# Editing a minibinder against a MarR family regulator

The target was a MarR family transcriptional regulator from the Parcubacteria group.

Target sequence: MNNLLSFFLLLAKADAIMTRRLSCHGLTFADFMILHYLNEAPEGKMRRIDLAESIGLTASSITRMLIPMEKIGLISRDVNERDARARYASLTPAGKNLLDDATETIKNKIEDMITDQQRNNIPELTKTLSSIIH

Starting binder sequence: SIIITTIITIRIITKIIRVIELRRERRQLQQQEEEQEGHLTEEQEERFRIEREGLDDEILQNEDQIAKLLRLL

The structures and the direction of every change in binding were computed, and none was checked by experiment.

## 1. D57Y

D57Y was predicted to diminish binding. On the binder's second helix, D57 had formed salt bridges with target R48 and R87 and a hydrogen bond with target T63. The variant could not be placed reliably on the target, so its contacts were unknown, but a bulky, uncharged tyrosine was probably a poor substitute for a carboxylate serving two arginines.

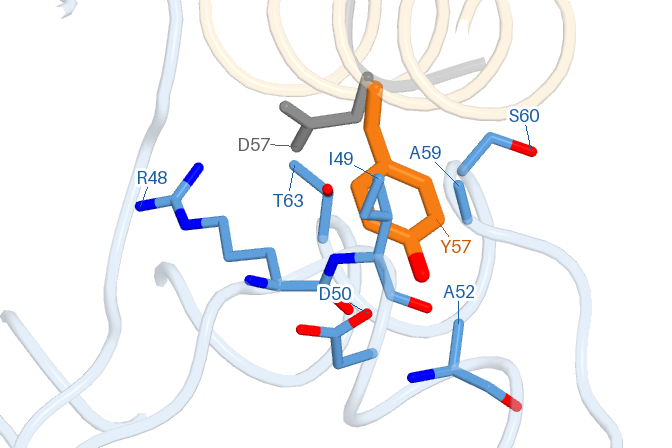
D57Y overlaid on the parent pose near target R48 and T63, with the old side chain gray, the new one orange and target residues blue. Throughout, dashed lines are the polar contacts of just the one model drawn; a bond that most other predictions lack is treated as absent in the text.

## 2. Q61K/D64H

Q61K/D64H came out behind in the prediction. Binder Q61 had rested against target I49 and A59, while binder D64 had touched I49 and paired with target R47. No dependable pose emerged. Adding a positive charge and removing an acid near R47 could each have hurt.

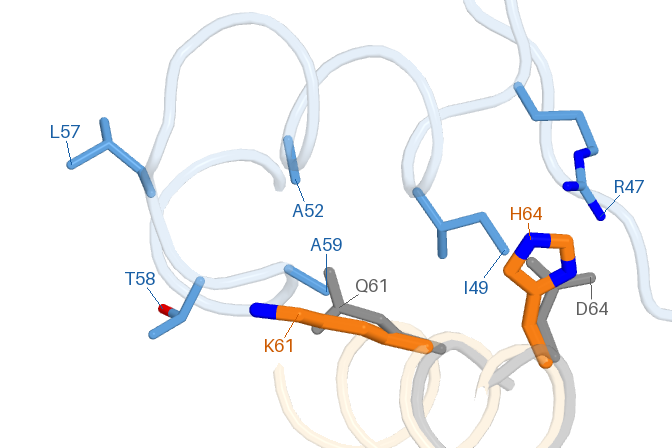
Q61K/D64H overlaid on the parent pose, with target R47, I49 and A59.

## 3. D56N/K68E

D56N/K68E was predicted to be deleterious, and its binding mode was uncertain. Binder D56 had formed a salt bridge with target R87, and binder K68 another with target E53. Asparagine neutralized the first side chain and glutamate reversed the charge of the second, so either edit might have been responsible.

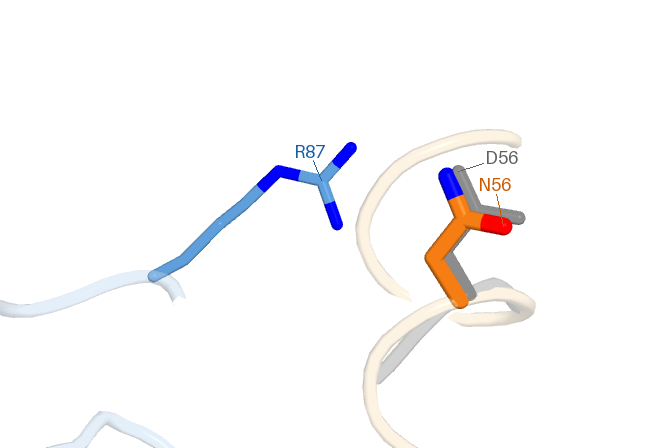
D56N overlaid on the parent pose beside target R87.

## 4. D56E/D57E/E63Y

D56E/D57E/E63Y was predicted to diminish binding and gave no trustworthy complex. Two edits lengthened binder acids that had engaged target R87 and, for D57, target R48 and T63. The third removed the charge that had paired with target R85. Altered reach or the missing salt bridge could have explained the result.

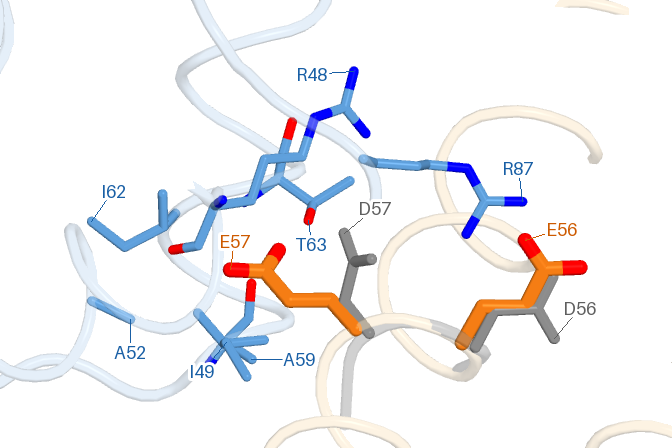
D56E and D57E overlaid on the parent pose, with target R48, T63 and R87.

## 5. R49Y/E53R/E58K

R49Y/E53R/E58K fell behind the parent sequence in the prediction, with no well-defined pose. Binder R49 had contacted target I67 and E70. Binder E53 had bridged target R48, R77 and R87, and binder E58 had hydrogen-bonded to the backbone of target A59 and S60. Turning two acids into bases on this arginine-rich surface plausibly caused repulsion, although no edit was isolated.

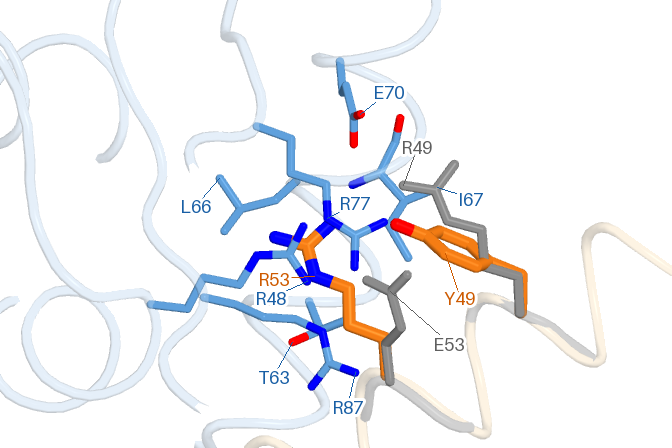
R49Y and E53R overlaid on the parent pose, with target R48, I67, E70, R77 and R87.

## 6. I50T/G54A

I50T/G54A was predicted to boost binding. Binder G54 had only grazed target S60 and T63, whereas alanine settled against target S60 and R64. At binder position 50, threonine kept isoleucine's contact with target I67 but lost the one with R64. Nearby, binder E51 gained a salt bridge with R64 and binder E58 gained contacts with S60, while binder R49 and E53 lost touch with I67.

Alanine favors helices more than glycine does, and its methyl group may have filled a small gap, but the two edits could not be credited separately. Both entered the parent sequence.

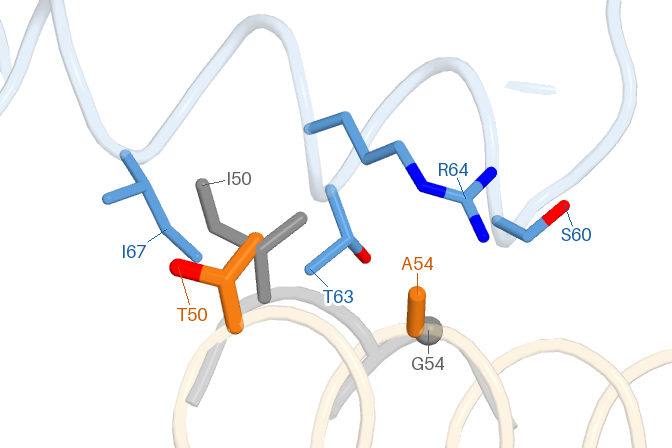
I50T/G54A beside target S60, T63, R64 and I67.

## 7. E51L

E51L came out behind in the prediction and could not be positioned with confidence. Leucine had no charge with which to maintain the newly formed salt bridge from binder E51 to target R64, which suggested that this pairing mattered.

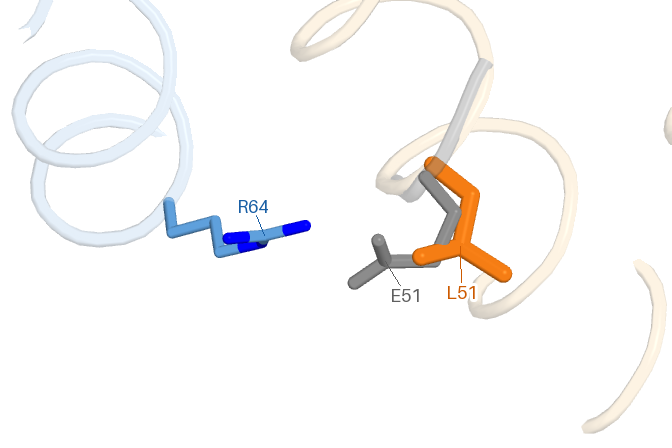
E51L beside target R64.

## 8. A54T/D64E

A54T/D64E was predicted to diminish binding sharply, leaving the pose unresolved. Binder A54 had fitted against target S60 and R64, and binder D64 against target I49. Both replacements were larger, and threonine also branched close to the backbone. Crowding was possible, but this variant alone could not show where.

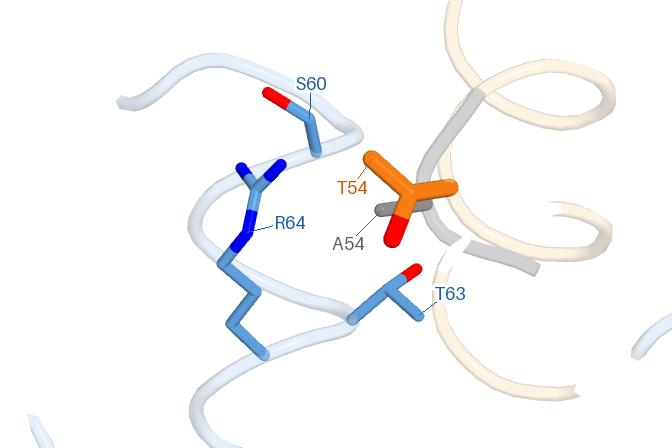
A54T beside target S60, T63 and R64.

## 9. R49W/E53A

R49W/E53A was predicted to be strongly deleterious, and no credible complex was obtained. Binder R49 had sat near the similarly charged target R77, while binder E53 had formed salt bridges with target R48 and R77. Alanine could make neither bridge, a likely cost, though the bulk of tryptophan might also have interfered.

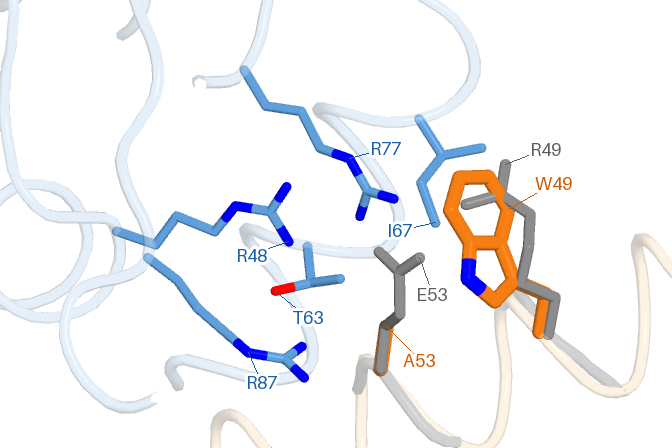
R49W/E53A overlaid on the parent pose, with target R48, R77 and R87.

## 10. E51D/E53K/Q61I

E51D/E53K/Q61I came out far behind in the prediction, with an uncertain pose. The edits shortened the acid paired with target R64, reversed the charge facing target R48 and R77, and removed the glutamine amide near the backbone of target A59, where a hydrogen bond had formed. The charge reversal was the most obvious suspect, but the effects were entangled.

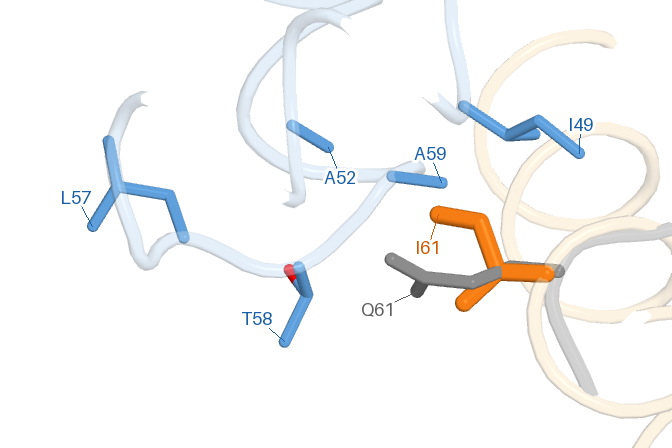
Q61I overlaid on the parent pose, with target I49 and A59.

## 11. Q36L/E58D

Q36L/E58D was predicted to diminish binding. Position 36, on the binder's first helix, made no lasting target contact with either side chain. Binder D58 retained glutamate's hydrogen bonds to target A59 and S60. Elsewhere, binder E53 gained contact with target T63, binder A54 lost contact with target R64, and binder D64 approached the like-charged target E53. These shifts did not clearly explain the result.

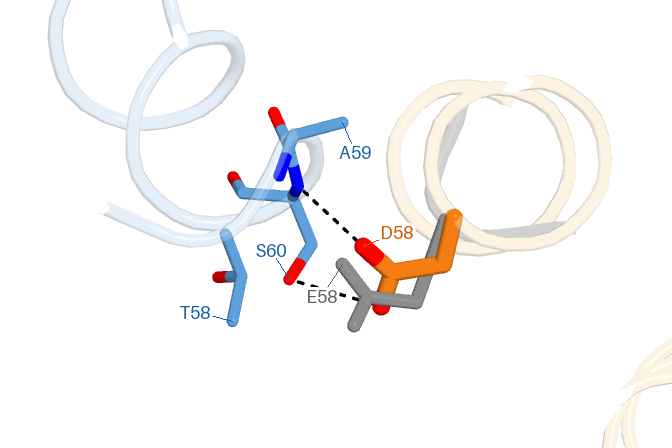
E58D beside target T58, A59 and S60.

## 12. A54T

A54T alone was predicted to be strongly deleterious, and the variant had no reliable pose. Binder A54 had nestled against target S60 and R64, where a branched side chain probably did not fit. This edit was thus sufficient to account for the large predicted loss in variant 8.

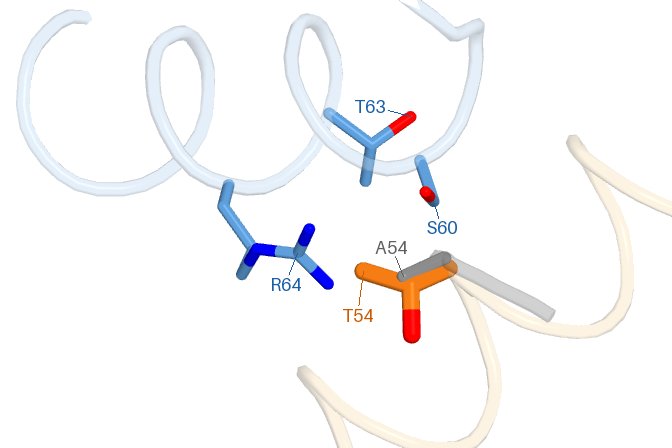
A54T with target S60, T63 and R64.

## 13. E51D

E51D was predicted to be neutral. The shorter acid still formed the salt bridge with target R64, and binder D64 regained its bridge with target R47. Taken with E51L, this suggested that charge mattered more than length at binder position 51. The parent sequence kept its glutamate.

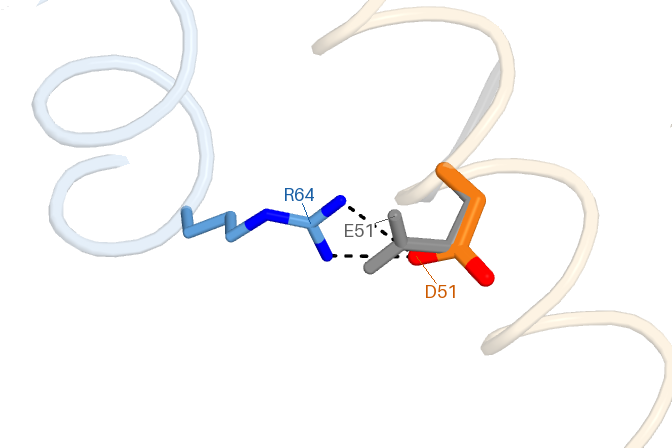
E51D beside target R64.

## 14. D56E

D56E was predicted to boost binding and was carried forward. The salt bridge with target R87 persisted, and binder L60 gained a contact with target A86. The extra methylene may have let the helix sit more comfortably against this target loop, and glutamate is also a better helix former than aspartate. The predicted loss in variant 4 therefore probably arose from its other edits, although the parent sequence had changed since then.

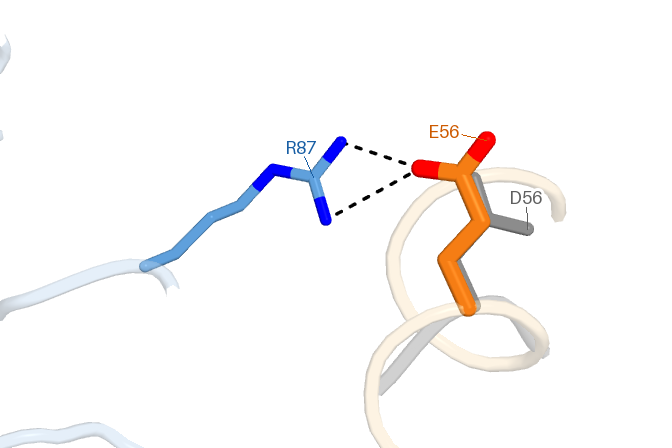
D56E beside target R87.

## 15. D64E

D64E left predicted binding essentially unchanged and was not retained. Glutamate preserved the contact with target I49 and added a salt bridge with target R47. Binder position 64 apparently tolerated either acid, and an additional modelled contact did not guarantee an improvement.

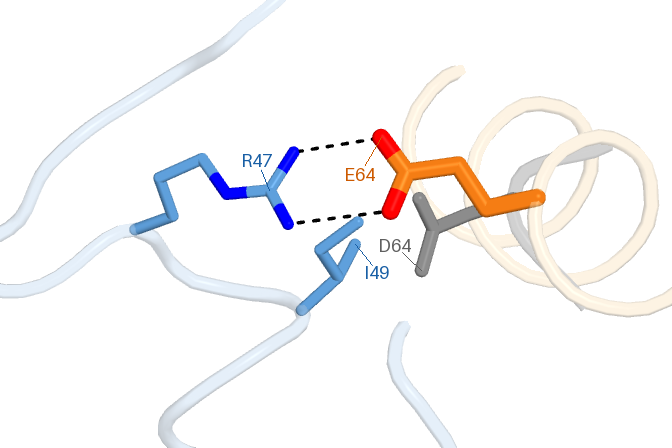
D64E beside target R47 and I49.

## 16. E53K/E56V

E53K/E56V came out far behind in the prediction, with no convincing placement on the target. Binder E53 had paired with target R48 and R77, and binder E56 with target R87. The edits removed both acids and put a positive charge among these arginines. Every variant lacking the acid at binder position 53 had fared poorly, though each carried other edits too.

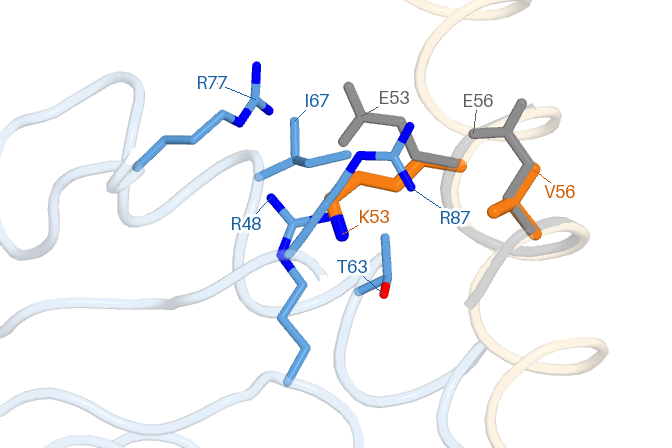
E53K/E56V overlaid on the parent pose, with target R48, R77 and R87.

## 17. I13R/T14D/K68R

I13R/T14D/K68R was predicted to be beneficial, and all three edits joined the parent sequence. Binder K68 had by then lost its steady contact with the target, and arginine restored the salt bridge to target E53, perhaps helped by its longer reach. Positions 13 and 14, on the binder's first helix, made no persistent target contact before or after. The bridge offered a plausible explanation, but indirect effects of those two edits could not be excluded.

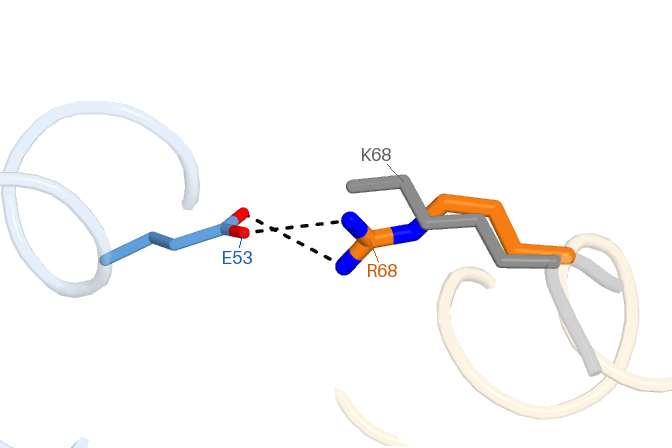
K68R beside target E53.

## 18. E58H

E58H was predicted to diminish binding greatly, and its pose was indeterminate. Binder E58 had touched target S60 and hydrogen-bonded to its side chain and to the backbone of target A59 and S60. A carboxylate is well suited to accepting several hydrogen bonds at the start of a helix, an arrangement that aspartate had preserved and a histidine ring probably could not.

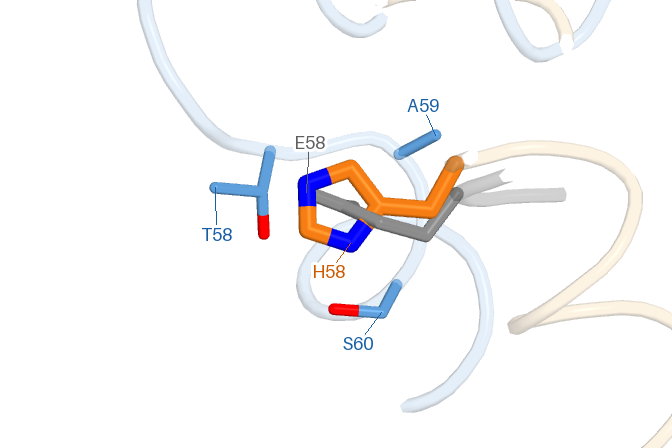
E58H beside target T58, A59 and S60.

## 19. R49E

R49E came out ahead in the prediction and was kept. Binder R49 had only brushed target R77, and glutamate made no sustained target contact. With no new pairing to explain it, the gain may have reflected longer-range electrostatics, since a negative charge replaced a positive one near the target's arginines.

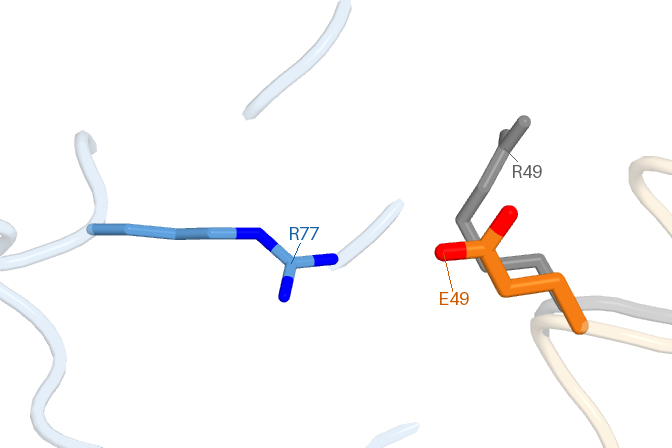
R49E near target R77.

## What the predictions favored

The best design carried I13R/T14D/R49E/I50T/G54A/D56E/K68R. It came out far ahead of the starting binder in the prediction and had a confidently modelled interface.

Final binder sequence: SIIITTIITIRIRDKIIRVIELRRERRQLQQQEEEQEGHLTEEQEERFETEREALEDEILQNEDQIARLLRLL

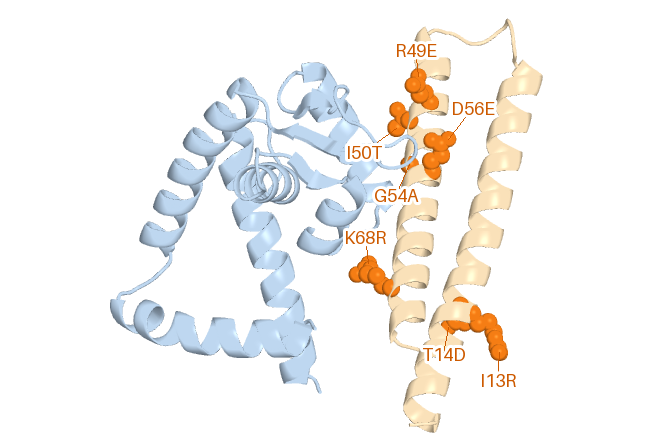
The final complex, with the target pale blue, the binder pale orange and side chains that differ from the start shown as orange spheres.

The predictions favored an acidic face on the binder's second helix, matched to the target's basic residues. At its center, binder E53 paired with target R48 and R77, and binder D57 with target R48 and R87. Around them, binder E51 met target R64, E56 met R87, E63 met R85, D64 met R47, and the untested E46 met K71. Either acid served at binder positions 51 and 64, while glutamate was preferred at 56 and outperformed arginine at 49. Binder position 68 faced an acid, target E53, and arginine suited it in the best design.

Shape and hydrogen bonding completed the modelled interface. Binder position 54 called for a small side chain such as alanine against target S60, T63 and R64, and position 58 for a carboxylate at target A59 and S60. Binder T50 covered target I67, while binder L60 and Q61 covered target I49.

The single edits argued against a branched residue at binder position 54, a ring in place of the acid at 57 or 58, and a hydrophobic residue at 51. The combined edits also cautioned, less directly, against removing or reversing the negative charge at binder position 53.